Researcher: The target is the thioredoxin domain of Schizosaccharomyces pombe monothiol glutaredoxin-4: SVEITFVEQFQEILQNGKEQIILLNFYAPWAAPCKQMNQVFDQFAKDTKNAVFLKIEAEKFSDIAESFDVNAVPLFVLIHGAKVLARISGANPQKLKAAIDEYIQ

The starting binder is a nanobody, numbered sequentially rather than by an antibody scheme: QLQLVESGGGLVQAGGSLRLSCTASGSPDRSGWFRQGPGKEREFVASIDTSDGITYYVDSVKGRFTISRDNAKNTLYLQMNSLKSEDTAVYYCAAAQYSDDEVSFHWGKGTRVTVSS

In silico complex, binder last:
Amino acid sequence: SVEITFVEQFQEILQNGKEQIILLNFYAPWAAPCKQMNQVFDQFAKDTKNAVFLKIEAEKFSDIAESFDVNAVPLFVLIHGAKVLARISGANPQKLKAAIDEYIQ
Amino acid sequence: QLQLVESGGGLVQAGGSLRLSCTASGSPDRSGWFRQGPGKEREFVASIDTSDGITYYVDSVKGRFTISRDNAKNTLYLQMNSLKSEDTAVYYCAAAQYSDDEVSFHWGKGTRVTVSS
Repeated sequence: SVEITFVEQFQEILQNGKEQIILLNFYAPWAAPCKQMNQVFDQFAKDTKNAVFLKIEAEKFSDIAESFDVNAVPLFVLIHGAKVLARISGANPQKLKAAIDEYIQ
Repeated sequence: QLQLVESGGGLVQAGGSLRLSCTASGSPDRSGWFRQGPGKEREFVASIDTSDGITYYVDSVKGRFTISRDNAKNTLYLQMNSLKSEDTAVYYCAAAQYSDDEVSFHWGKGTRVTVSS
């Protein structure tokens, strides 16, 4: 997975990846459910070849988080061509896996 | 829905003091202050845990800023002393409510603090 470290990096990935499915992981590093799900997310990224997996620290990138209406973490957002396909709230590995299986491959 | 309203921002000379307030519509599990300076990313300033009262501060404000909470009024305070130009920012009240599988954020609209030399 790719950790977002500056806003222009995120914008470039979205611009260049319009034909790809992009899975966003909005998280807070101090939050226990996010720590759990970041490990799950990284493993799913290794197992999934047809999508881009991005990690975004919601408090640091507050403008990005606001544009996706992030009110709680962890939040996973599937997008394709600037369209949101699904939002998966909370630390639920099975629900995230199901969404990946439905929309990716 | 937890609502947060900040007040107390303004223009102040370097070396001066301001007290920020944040009134909450409920009692969050953790609350604090973040700030965003011109052209910068939002950064943590201070927090206080509602249950045990333990405070945390970013190093740059230690000894100058004091966070506190009035439990009866659901009001969070930030006392800012010995202000420096680098403290100029929009200050946001923030709160977190915990559940088993997620942490919800609540943010105020922010209050502007400008420190002039």

Where do they meet?

Modeller: Largely along the binder's CDR3 loop, where D101, V103 and F105 form backbone-to-backbone hydrogen bonds with target loop residues A91, V73 and N71, respectively. The binder's R30, V103 and F105 gather around target W30, while its framework residues F34 and W107 meet target E59, and its E41 meets target K60. Every structure and effect here is a computed prediction, not a measurement.

Researcher: What is the net effect of F105N on binding?

Modeller: A large predicted loss. The binder's phenylalanine lies against target W30, E59 and V73, and with asparagine the nanobody cannot be placed reliably. A small polar amide probably makes a poor partner for the target's tryptophan and valine.

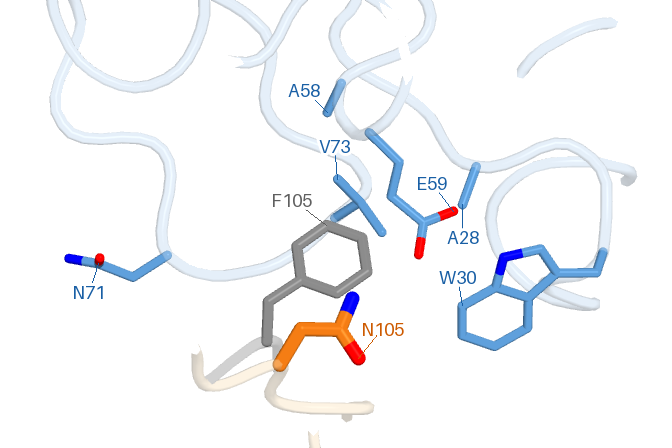
F105N laid onto the earlier pose near target W30, E59 and V73, with the old side chain gray, the new one orange and target residues blue. These views use one predicted model apiece and draw its polar contacts as dashes; the text counts only contacts that most of the models share.

Researcher: Would F105K be worth keeping?

Modeller: No, predicted binding declines sharply, and the complex is again uncertain. Lysine has a long hydrocarbon stem, but its charged tip presumably suits target W30 and V73 poorly.

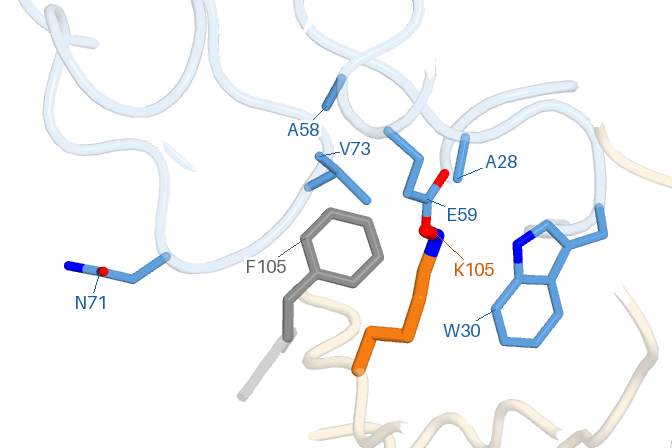
F105K beside target W30, E59, N71 and V73.

Researcher: Is the binder improved by V103S?

Modeller: It appears not; modelled binding is far worse. The binder's valine nestles against target W30, A31 and P33, whereas serine yields no dependable arrangement. That nonpolar patch likely needs more hydrocarbon than serine offers.

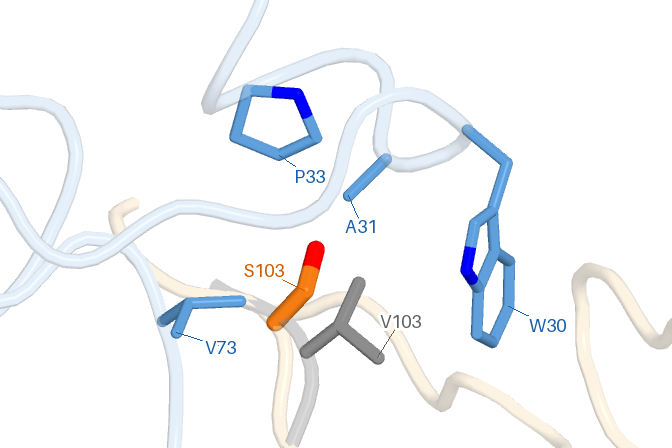
V103S beside target W30, A31, P33 and V73.

Researcher: What does S104K do to binding overall?

Modeller: It brings a predicted gain and is carried forward. The binder's serine only grazes target N71 and A72, while lysine rests against A72. Its longer stem may supply packing that serine cannot.

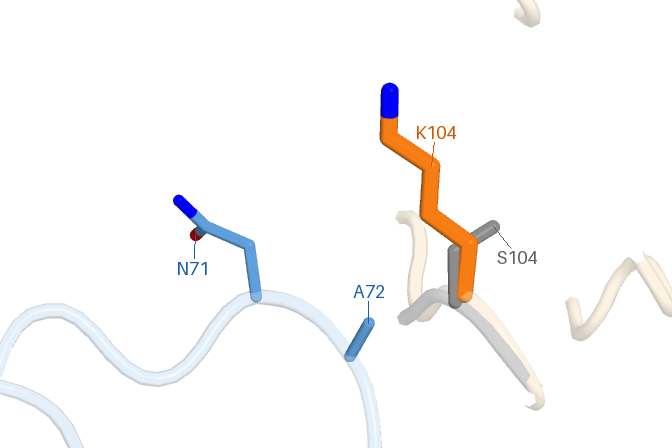
S104K beside target N71 and A72.

Researcher: Would R30F with D101W be worth adopting?

Modeller: No, expected binding falls far below that of the best design so far. Beforehand, R30 in the binder's CDR1 leans on target W30, and binder D101 both touches and hydrogen-bonds to target A91. The variant has no trustworthy placement. Either aromatic replacement might fit badly, but their effects cannot be separated.

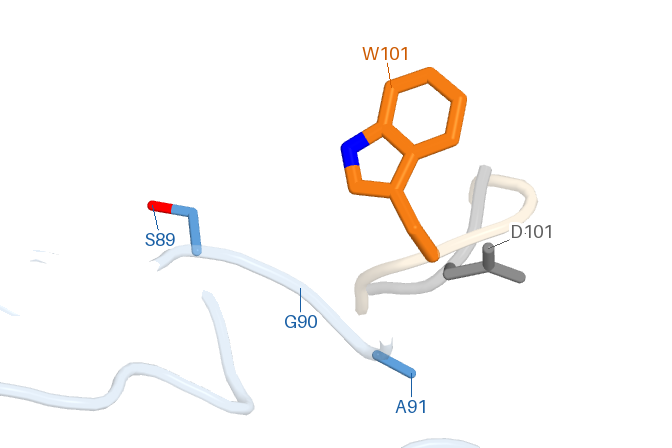
D101W beside target S89, G90 and A91.

Researcher: Do E102F and V103I together improve the binder?

Modeller: Apparently not; predicted binding worsens greatly, leaving the new contacts unclear. In the best design so far, binder E102 only skims the surface around target A72 and P74, while V103 fits against target W30, A31 and P33. Isoleucine's extra carbon could crowd that patch, or the new ring could be responsible.

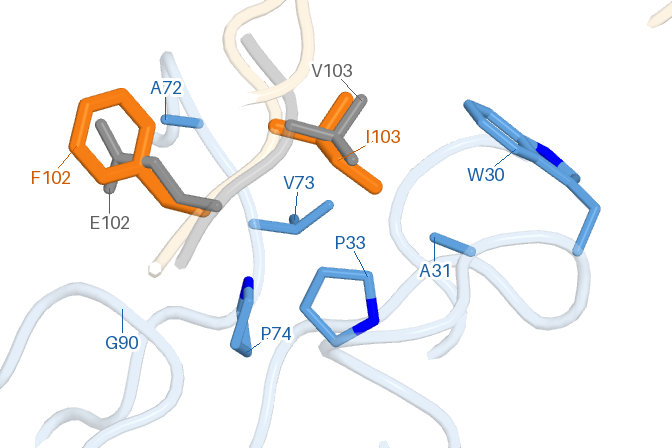
V103I and E102F among target W30, P33, A72 and P74.

Researcher: What is the net result of K104F with F105V?

Modeller: A large loss in computed binding, with no convincing complex. The edits replace the lysine touching target A72 and the ring touching target W30, E59 and V73. Valine may be too short to fill the ring's place, though neither edit is tested alone.

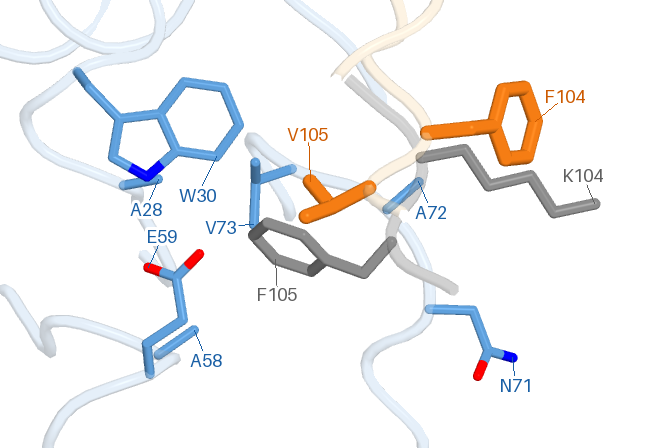
F105V and K104F near target W30, N71, A72 and V73.

Researcher: If F105L were adopted, would it be worth keeping?

Modeller: Yes, predicted binding improves greatly, and it joins S104K in the best design so far. Leucine keeps the packing with target W30 and V73 and the backbone bond to N71, but gives up E59. Binder W107 now settles against target E59 again, and framework residue R42 hydrogen-bonds to target S62, although binder K104 loosens from A72. Leucine seems to preserve the nonpolar contact in a shape that lets the framework sit better.

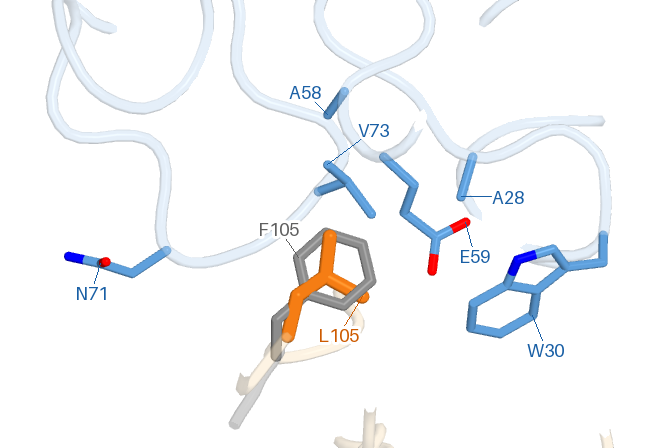
F105L beside target W30, E59, N71 and V73.

Researcher: Is this design improved by V103E?

Modeller: It appears not; modelled binding is much worse. Valine touches target W30 and P33 and bonds to the V73 backbone, whereas the glutamate variant finds no reliable position. As with serine, a polar group probably mismatches this patch, and burying a charge is especially costly.

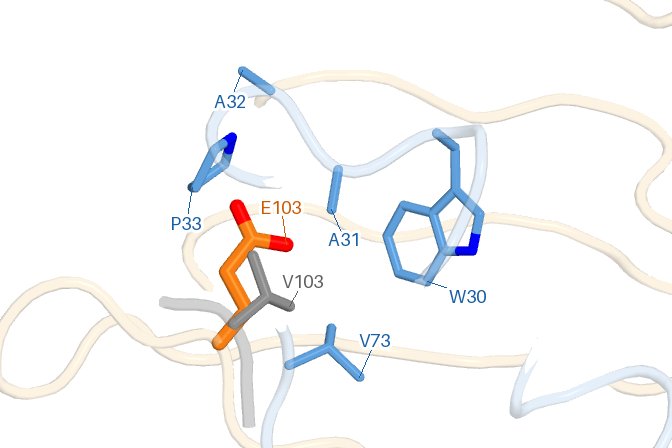
V103E beside target W30, A31, P33 and V73.

Researcher: On balance, how does E102I affect binding?

Modeller: It gives a predicted loss. Both side chains lie against target A72, so the contacts do not explain the decline.

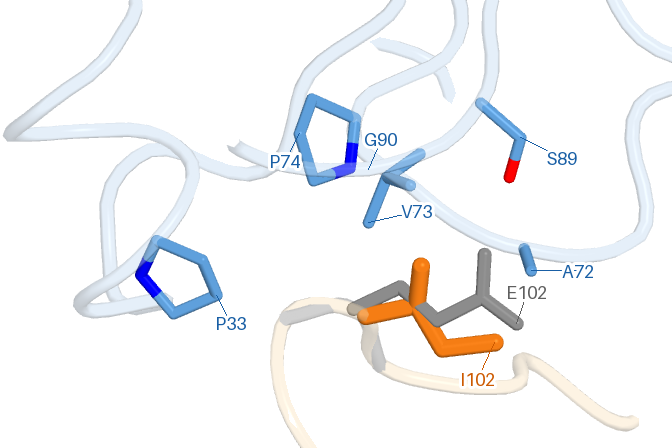
E102I near target A72, P74, S89 and G90.

Researcher: Would V103L with L105K be worth retaining?

Modeller: No, expected binding drops steeply, and the pose becomes uncertain. Both original binder residues touch target W30 and make backbone bonds across the interface. Lysine at binder position 105 already fares badly alone, making it a plausible cause; the effect of V103L remains unknown.

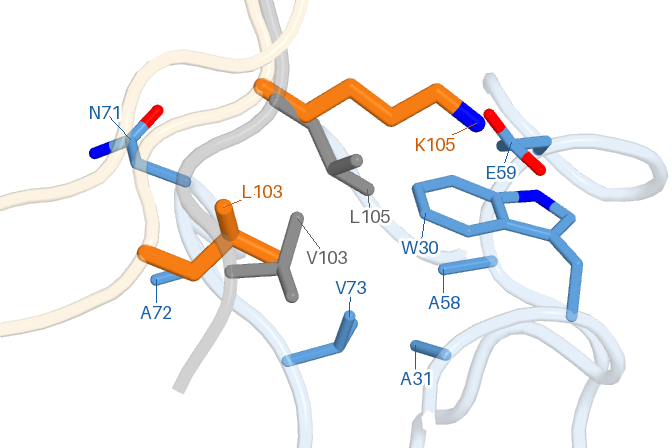
V103L and L105K laid onto the earlier pose near target W30, A31, N71 and V73.

Researcher: Is the binder better with D101L and K104H?

Modeller: Seemingly not; predicted binding is about the same, so neither is kept. Binder L101 retains the backbone bond to target A91 but loses aspartate's packing with G90 and A91. Meanwhile, binder H104 meets target A72 and binder V103 regains target A31. These changes may offset one another.

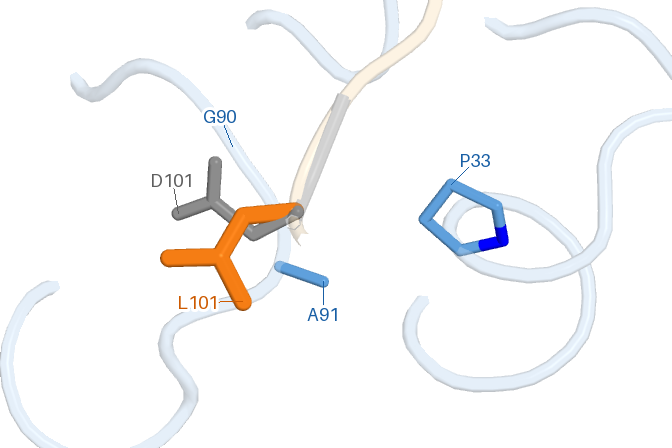
D101L near target P33, G90 and A91.

Researcher: What is the net effect of R30L with L105W?

Modeller: A large loss in computed binding, and no credible pose emerges. In the best design so far, binder R30 and L105 both lie against target W30. Tryptophan may be too bulky where leucine outperforms phenylalanine, but losing the arginine could also matter.

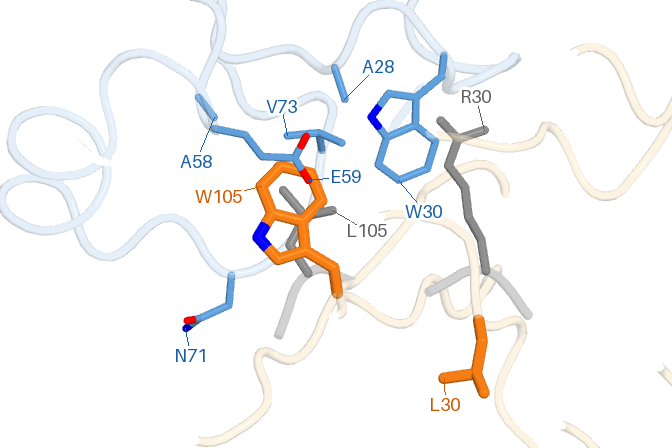
L105W and R30L near target W30, E59 and V73.

Researcher: Would D101N be worth keeping?

Modeller: Not especially; predicted binding barely changes, and aspartate stays. Asparagine keeps the backbone bond and packing with target A91 but loses G90, while binder V103 picks up target A31. The negative charge looks dispensable, which makes sense for a hydrogen bond made by the backbone.

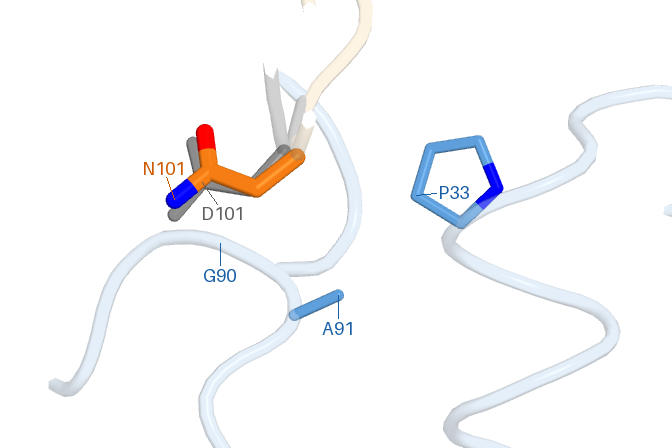
D101N near target P33, G90 and A91.

Researcher: Does Y98V improve the binder?

Modeller: It appears not; modelled binding hardly changes, and the edit is not kept. This CDR3 tyrosine rests on target W30, which valine only brushes. Binder D101, E102 and L105 also lose their packing with target A91, A72 and W30, respectively. The contacts do not explain why this costs so little.

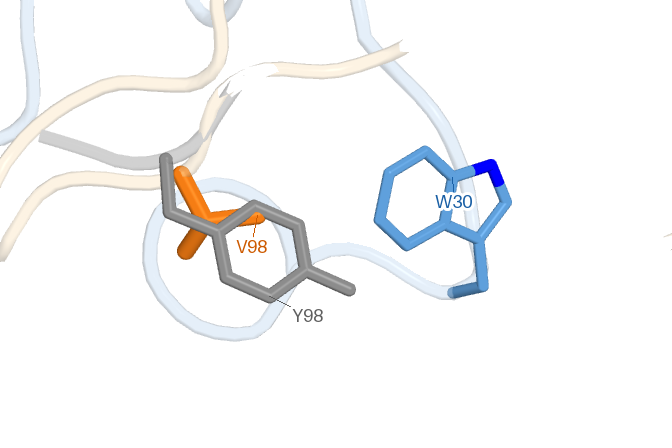
Y98V beside target W30.

Researcher: What is the net effect of D49Y with Y98F?

Modeller: A predicted gain, and both are kept. In the binder's CDR2, D49 has no consistent target contact, while tyrosine just reaches target W30. Binder F98 lies against W30 as Y98 does. Binder R42 switches its hydrogen bond from target S62 to the E59 backbone, and binder E102 eases off target A72. Less polar surroundings may suit W30, but neither edit can be credited alone.

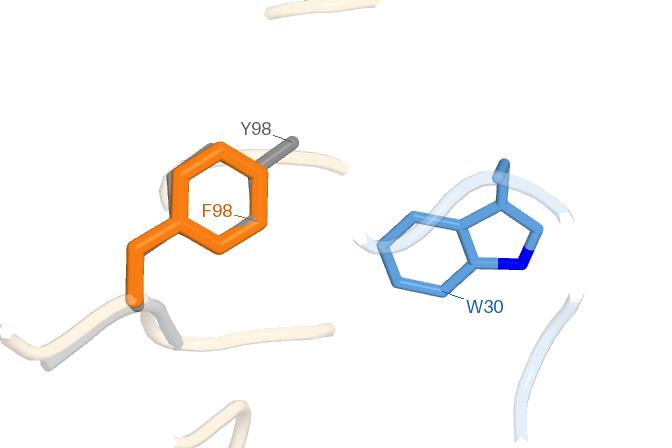
Y98F beside target W30.

Researcher: Which design is best overall?

Modeller: The one carrying D49Y, Y98F, S104K and F105L. Its interface is confidently modelled, and its predicted binding is far better than the starting design's: QLQLVESGGGLVQAGGSLRLSCTASGSPDRSGWFRQGPGKEREFVASIYTSDGITYYVDSVKGRFTISRDNAKNTLYLQMNSLKSEDTAVYYCAAAQFSDDEVKLHWGKGTRVTVSS

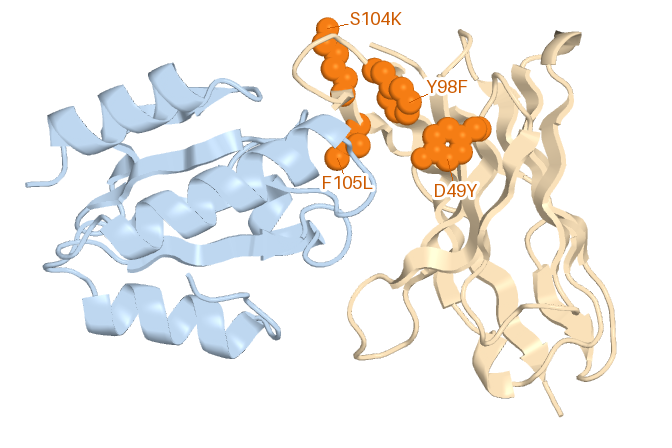
The whole final complex, with the target pale blue, the binder pale orange and side chains that differ from the start as orange spheres.

Researcher: What does this target want from a binder?

Modeller: The predictions favor a CDR3 whose positions 101, 103 and 105 pair with the backbone of target A91, V73 and N71. Binder R30, A96, F98, V103 and L105 surround target W30, while framework residues F34, E41, R42 and W107 cover target E59 through S62.

They favor modest nonpolar side chains at the binder's core contacts: valine at 103, and leucine over phenylalanine at 105. Lysine beats serine at 104, glutamate beats isoleucine at 102, and Y49 with F98 helps as a pair. Positions 98 and 101 tolerate some variation. Above all, the predictions argue against polar or charged side chains at 103 and 105. Extra bulk there, or replacing R30, also looks risky, though that evidence comes mostly from paired edits.